# Editing a minibinder against RuvC

Target, the bacterial crossover junction endodeoxyribonuclease RuvC: MRVIGLDPGLRATGWGVIEAGSGQLRHVADGVLLTDAGRSLPERLVQIADGIGALIRAFAPAEAAVEETFVNRNPVSTLKLGQARGIALLVPAQAGIPVTEYLPNLVKKTVVGTGHAAKEQVQMMVRTLLPGAVLASADAADALAVAICHAHHRATRARLAGVPS

Starting binder, 76 residues: MSERERALREQLEALRDAGEISERTLTEILSRAAASPSSDLIVRNRNIPNPLFDDLPVEVQALLIAAREEARRARQ

The predicted pose of the binder on its target:
């Protein structure tokens, strides 16, 4: 099953695509959507939407996972990040793809084993869990981490929801 | 055919000759690029800029990335 992970940001939205199944994870692709900083907020949101839509059509993921914005002391930056995250939820949902949100601490805990992991620890563990991943940037690594987190928790939910013993 | 379109075709043909995309992918990209306006959104893969590809319509950028990643894995 193919999963796309998204790490929303107004300037840079990380994306990562993996194959998950039979207890195995494989890297498919990763990268970053870069918006034009000279454009208005609505125009940049359209850019993010167009980019996510294009990735969904090109990679045909069955499910999407998005990192949830949880804690921020700056109200303006929190609102702008929330707007980018809203687009990251909307576009897969409009394409008929199940979308799940994950808190940053849960993503880190799933991938590294601690919710307080440094960025470098996340990147190292993503490379370990996805052999052959080059990682286009830290944003791409974070997006792959979200996808890995989703693969782990969707399997747990499937077992609890009615897998016969 | 514009100078930009000619330069794009040459770059895509070089990718095909190197085995990074198929002939079918080359034809599809050229067709979609001719039918769509250019984009100022950059879909970055592998953190390697390419100005000719960065100007492609966003759909074409994503298609090119997907095709190159598939070809890379097939060689492994």
């Amino acid at each position: 099953m193919r999963v796309i992970g998204l790490d929303p940001g107004l300037r840079a939205t990380g994306w990562g695509v993996i194959e998950a199944g039979s207890g195995q994870l494989r890297h498919v692709a990763d990268g970053v959507l870069l918006t034009d900083a000279g454009r208005s907020l609505p125009e940049r949101l359209v850019q993010i939407a167009d980019g996510i839509g294009a990735l969904i059509r090109a990679f045909a993921p069955a499910e999407a996972a998005v990192e949830e914005t949880f804690v921020n002391r700056n109200p303006v930056s929190t609102l702008k990040l929330g707007q980018a995250r809203g687009i990251a939820l909307l576009v897969p949902a409009q394409a008929g793809i199940p979308v799940t949100e994950y808190l940053p601490n849960l993503v880190k805990k799933t991938v590294v084993g601690t919710g307080h992991a440094a960025k470098e620890q996340v990147q190292m563990m993503v490379r370990t869990l996805l052999p052959g991943a080059v990682l286009a940037s830290a944003d791409a690594a974070d997006a792959l981490a979200v996808a890995i987190c989703h693969a782990h928790h969707r399997a747990t939910r499937a077992r609890l929801a009615g897998v016969p013993s | 055919m514009s100078e930009r379109e000619r330069a794009l075709r040459e770059q895509l043909e070089a990718l095909r000759d190197a085995g990074e995309i198929s002939e079918r992918t080359l034809t599809e990209i050229l067709s979609r690029a001719a039918a769509s306006p250019s984009s100022d959104l950059i879909v970055r893969n592998r953190n390697i800029p390419n100005p000719l590809f960065d100007d492609l319509p966003v759909e074409v950028q994503a298609l090119l990335i997907a095709a190159r990643e598939e070809a890379r894995r097939a060689r492994q």

The site spans a RuvC strand running through Val32 and Leu34, the neighbouring Trp15, and a helix bearing Ala54, Leu55, Ala58 and Phe59. The binder pairs a short strand with that strand and lays its fourth helix across the site.

All structures and outcomes here are computed, and none has been checked by experiment. Each design is compared with the working design, the best one so far.

## I65T

Problem: Ile65, in the binder's fourth helix, packs against the target's Trp15. What happens with threonine there?

Solution: The edit is expected to hurt badly, and no reliable bound arrangement emerges. Threonine is shorter and polar, so it probably covers the tryptophan ring poorly.

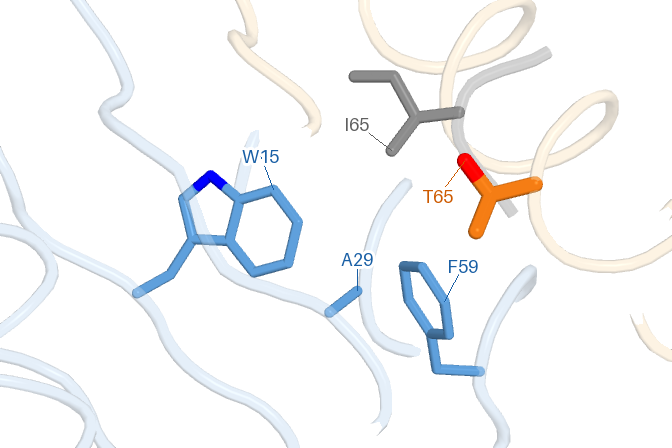
I65T near the target's Trp15, Ala29 and Phe59, with the old side chain gray, the new one orange and target residues blue. Throughout, dashed lines are the polar contacts of just the one model drawn; the discussion ignores those that don't recur across predictions.

## N45H

Problem: The binder's loop residue Asn45 hydrogen-bonds to the backbone of the target's Asp30. How does histidine compare?

Solution: Histidine is expected to hurt, leaving the binder's placement uncertain. Its ring may be too bulky for a spot that accommodates a compact amide.

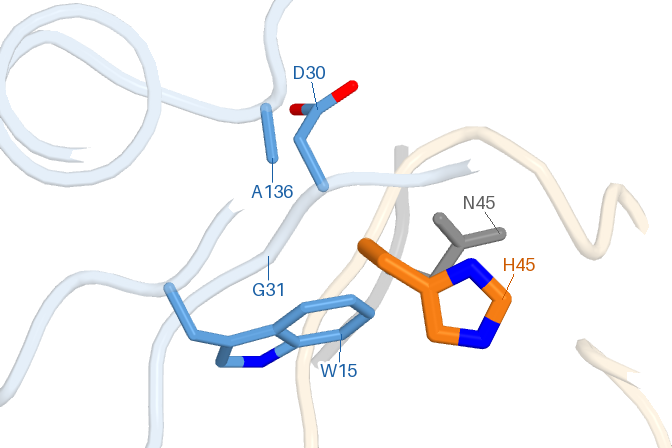
N45H with the target's Trp15, Asp30, Gly31 and Ala136.

## E69A

Problem: Glu69, in the binder's fourth helix, rests on the target's Ala29. What does trimming it to alanine do?

Solution: This is expected to help, and E69A enters the working design. Ala69 packs on the target's Val28 and binder Arg73 now packs on target Arg26, though binder Asn45 loses its backbone hydrogen bond. A helix-friendly methyl group likely suits this nonpolar patch better than a carboxylate.

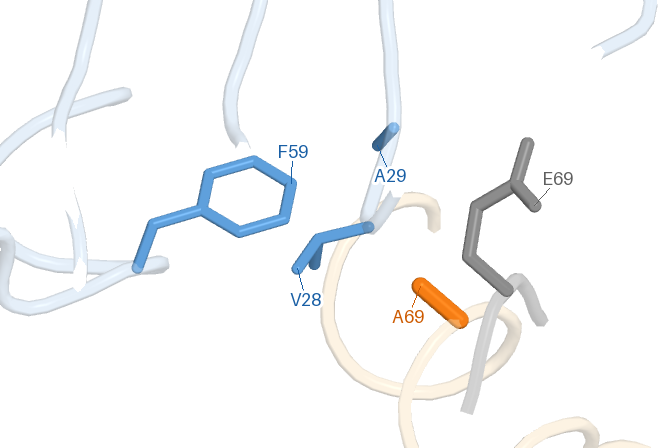
E69A with the target's Val28, Ala29 and Phe59.

## A66I

Problem: The binder's helical Ala66 sits against the target's Ala58 and Phe59. How does isoleucine fare?

Solution: It is expected to hurt greatly, and the complex cannot be modelled with confidence. The helices probably meet too closely for a branched side chain, even a hydrophobic one.

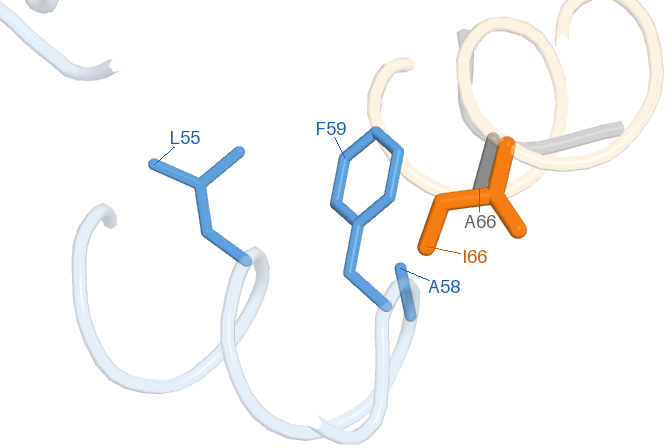
A66I laid onto the earlier design's pose, with the target's Leu55, Ala58 and Phe59.

## A66E

Problem: What if binder Ala66, touching target Ala58 and Phe59, becomes glutamate?

Solution: Again the edit is expected to hurt severely, with no dependable pose. Glutamate would bring both bulk and charge into what seems a snug, nonpolar space.

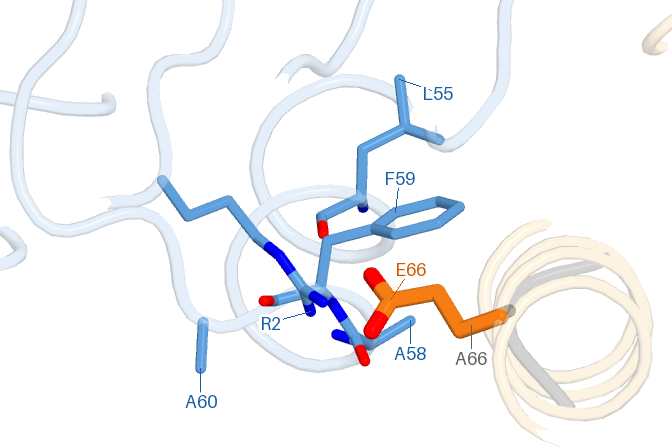
A66E laid onto the earlier design's pose, with the target's Arg2, Leu55, Ala58, Phe59 and Ala60.

## A62G

Problem: One helical turn earlier, binder Ala62 packs on the target's Ala54 and Leu55. What follows from changing it to glycine?

Solution: Losing the methyl group is expected to hurt a great deal, and the binder finds no convincing position. Glycine likely leaves a gap and loosens the helix.

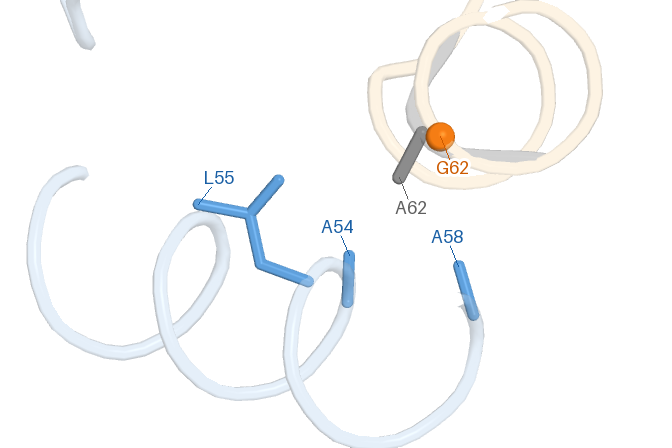
A62G laid onto the earlier design's pose, with the target's Ala54, Leu55 and Ala58.

## A66T

Problem: Binder Ala66 meets target Ala58 and Phe59 through a single methyl group. How does threonine do in its place?

Solution: Even this modest enlargement is expected to hurt badly, and the docking becomes unreliable. Threonine's branch probably crowds the contact, and it favors helices less than alanine does.

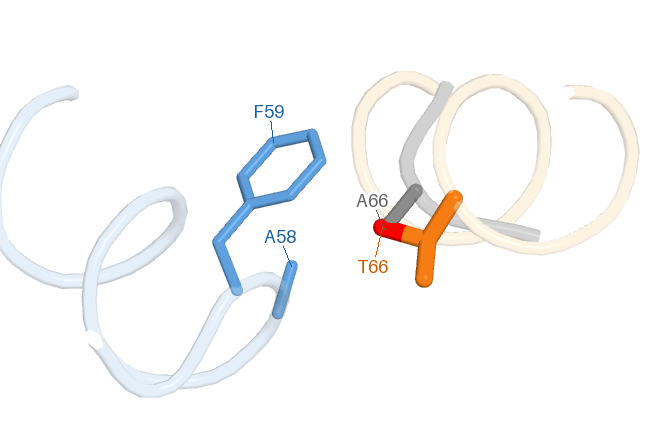
A66T with the target's Ala58 and Phe59.

## R44F

Problem: Arg44, in the binder's strand, makes a backbone-to-backbone hydrogen bond with the target's Val32. What does phenylalanine change?

Solution: The swap is expected to hurt heavily, giving no trustworthy complex. Phenylalanine can make the same backbone bond, so the original contact does not explain the loss. Arginine's charge or flexibility may matter.

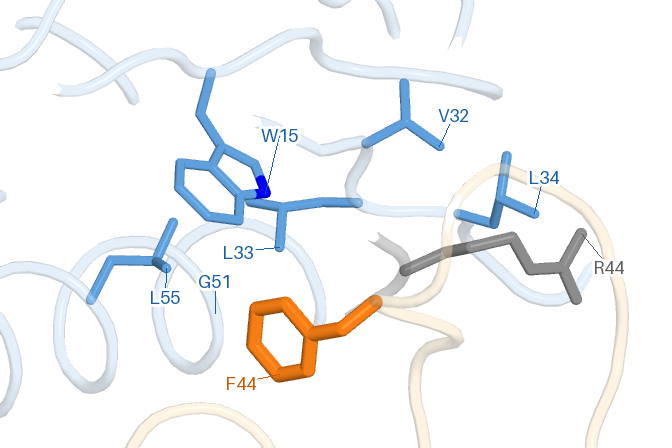
R44F with the target's Trp15, Val32, Leu33, Leu34, Gly51 and Leu55.

## D40Y

Problem: The binder's loop residue Asp40 forms a salt bridge with the target's Arg39 but lies near the like-charged Asp36. What is the net effect of tyrosine?

Solution: Tyrosine is expected to hurt greatly. It makes no stable contact with the target. Elsewhere, binder Asn45 regains its hydrogen bond, Arg46 packs on target Ala136, and Glu70 pairs with target Arg2. The lost salt bridge apparently outweighs these gains and any relief from repulsion.

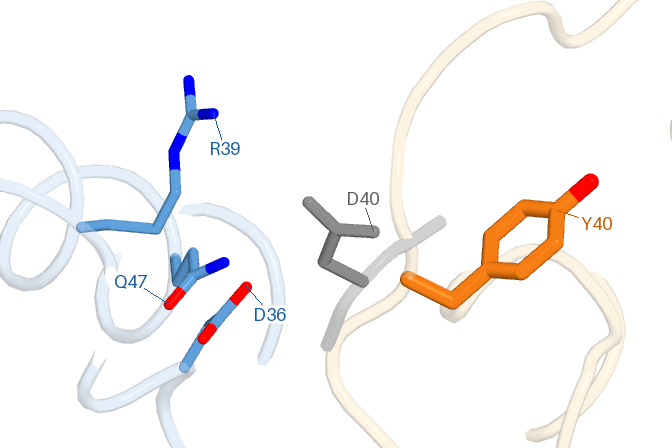
D40Y with the target's Asp36, Arg39 and Gln47.

## V43W

Problem: Val43, in the binder's strand, packs on the target's Trp15 and Leu33. What happens when it becomes tryptophan?

Solution: The edit is expected to hurt severely. The binder shifts, and Trp43 has no steady partner. Binder Val58 gains packing on target Asp50 and Ala54, but Asp40 loses its salt bridge and Leu41 leaves target Thr35. The large ring probably cannot fit where valine did.

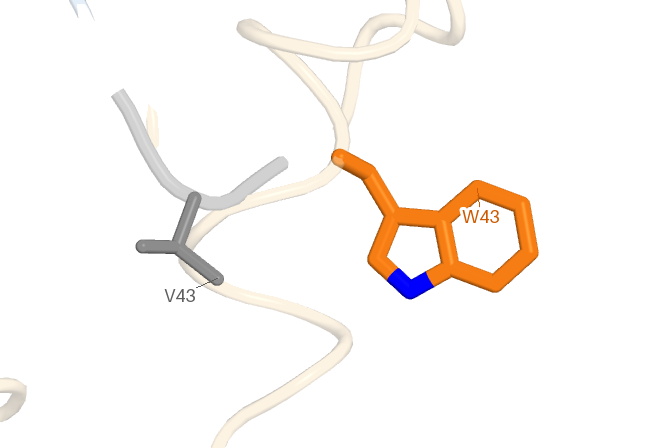
V43W, with the old binder laid onto the new pose and no target residue close enough to draw.

## A66G

Problem: Binder Ala66 lies on target Ala58 and Phe59. What does glycine do here?

Solution: Glycine, too, is expected to hurt badly, yielding no credible pose. With larger and smaller residues both faring poorly, alanine seems to fill the space exactly while keeping the helix firm.

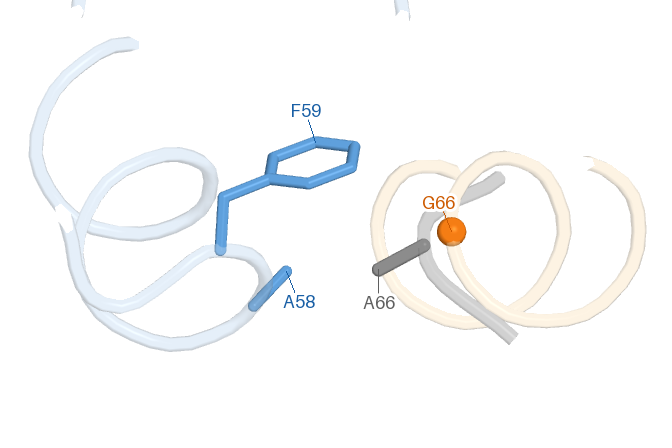
A66G with the target's Ala58 and Phe59.

## R73V

Problem: Arg73, late in the binder's fourth helix, packs on the target's Arg26 despite their shared charge. How does valine compare?

Solution: Valine is expected to hurt. It only grazes Arg26, although binder Val58 and Leu63 gain packing on the target helix and Asp40 moves away from target Asp36. Arginine's reach may be worth more than the repulsion costs.

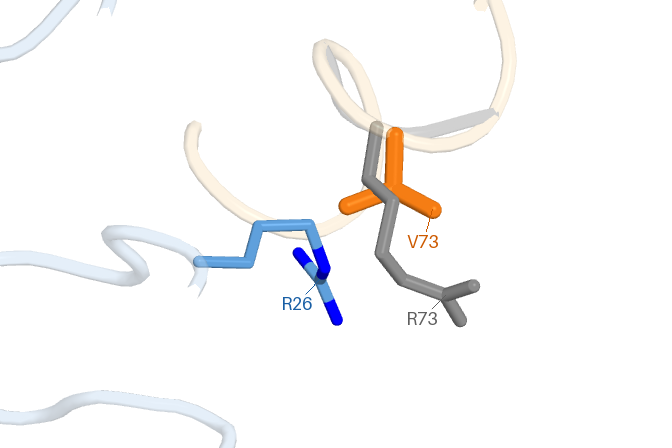
R73V with the target's Arg26.

## I42F

Problem: Ile42, in the binder's strand, packs on the target's Leu34 and shares a backbone hydrogen bond with it. What comes of phenylalanine?

Solution: The change is expected to hurt. Both links to Leu34 disappear, and Phe42 merely brushes the target's Val32 and Leu33. Isoleucine's branched shape likely holds the strand pairing better.

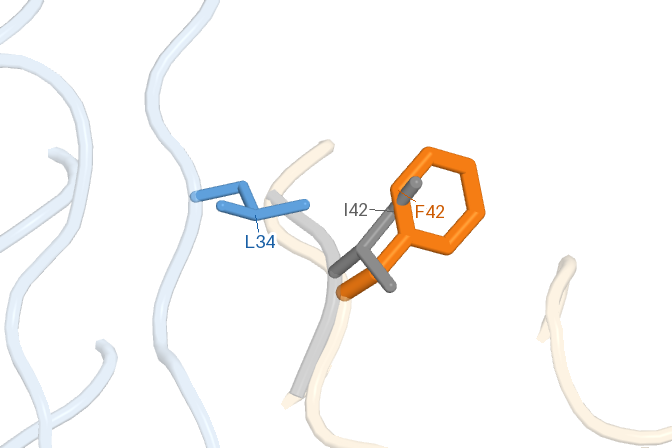
I42F with the target's Leu34.

## V58K

Problem: Val58, in the binder's fourth helix, lightly touches the target's Asp50, Gly51 and Ala54. What does lysine bring?

Solution: Lysine is expected to hurt a great deal, and no clear binding mode remains. It could in principle pair with Asp50, but the long, charged chain may not fit so close to the target helix.

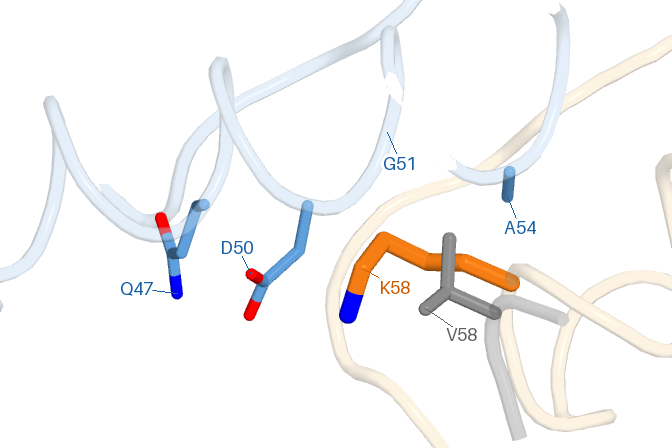
V58K with the target's Gln47, Asp50, Gly51 and Ala54.

## L41A

Problem: The binder's loop residue Leu41 packs on the target's Thr35 and Gln47. What results from shortening it to alanine?

Solution: Alanine is expected to help, so L41A joins E69A in the working design. Ala41 keeps only the Gln47 contact. Binder Val58 now packs on target Asp50, while Val43 loses target Leu33. The smaller residue may let the binder settle better, though the contacts alone do not explain the gain.

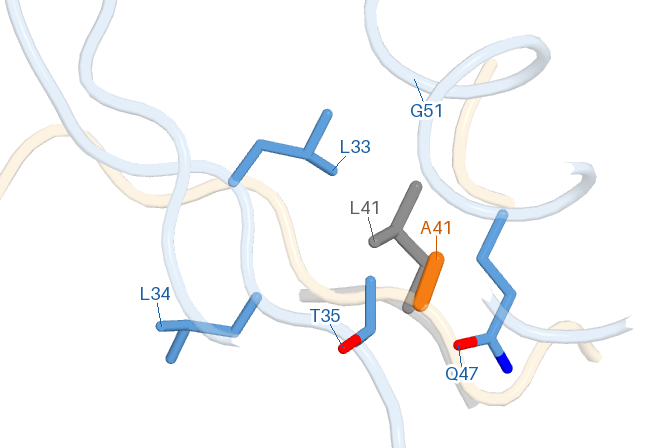
L41A with the target's Leu33, Leu34, Thr35, Gln47 and Gly51.

## R44E

Problem: Binder Arg44 pairs through its backbone with the target's Val32. What does reversing its charge with glutamate do?

Solution: The reversal is expected to hurt. The backbone bond survives, but binder Ile42 stops packing on target Leu34. Together with R44F, this suggests that the arginine side chain helps seat the strand, by a means the contacts do not reveal.

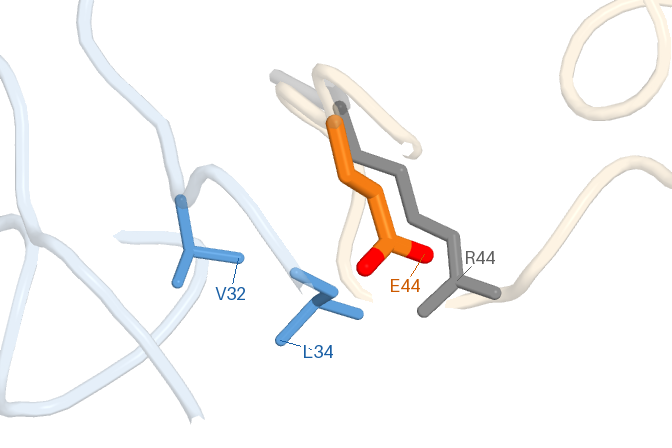
R44E with the target's Val32 and Leu34.

## The final design

The best design overall carries L41A/E69A: MSERERALREQLEALRDAGEISERTLTEILSRAAASPSSDAIVRNRNIPNPLFDDLPVEVQALLIAARAEARRARQ

Its interface is modelled with confidence, and it is predicted to be a far better binder than the starting design.

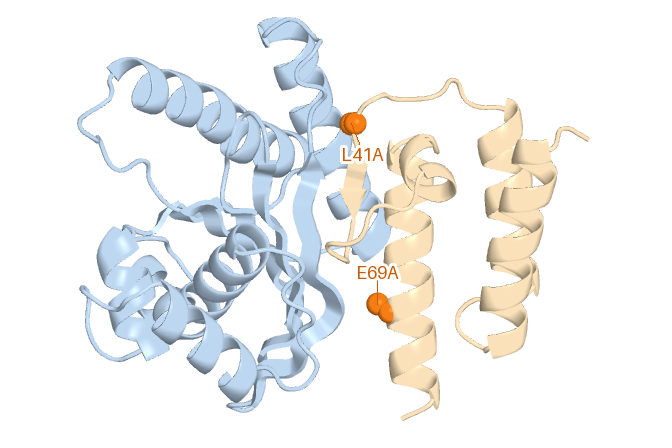
The final complex, with the target pale blue, the binder pale orange and the side chains changed from the start as orange spheres.

## What RuvC wants from a binder

The predictions favor a paired strand beside a closely fitted helix. In the binder's strand, Ile42 and Arg44 make backbone bonds to the target's Leu34 and Val32, while the compact Val43 packs on target Trp15 and Leu55. Aromatic replacements are disfavored at all three positions, as is glutamate at 44. In the flanking binder loops, the predictions prefer Asp40 for its salt bridge to target Arg39, a small residue at 41, and asparagine over histidine at 45.

Along the binder's helix, they favor alanine at 62 and 66 against the target helix, and at 69 against target Val28. Hydrophobic Ile65 covers target Trp15 and Phe59, compact Val58 meets target Asp50, and the long Arg73 reaches target Arg26. Binder Glu59 forms a salt bridge with target Arg57, although its value is untested.

The changes to avoid in this helix are glycine at 62 or 66, anything larger than alanine at 66, polar or charged residues such as threonine at 65 and lysine at 58, and a short side chain such as valine at 73.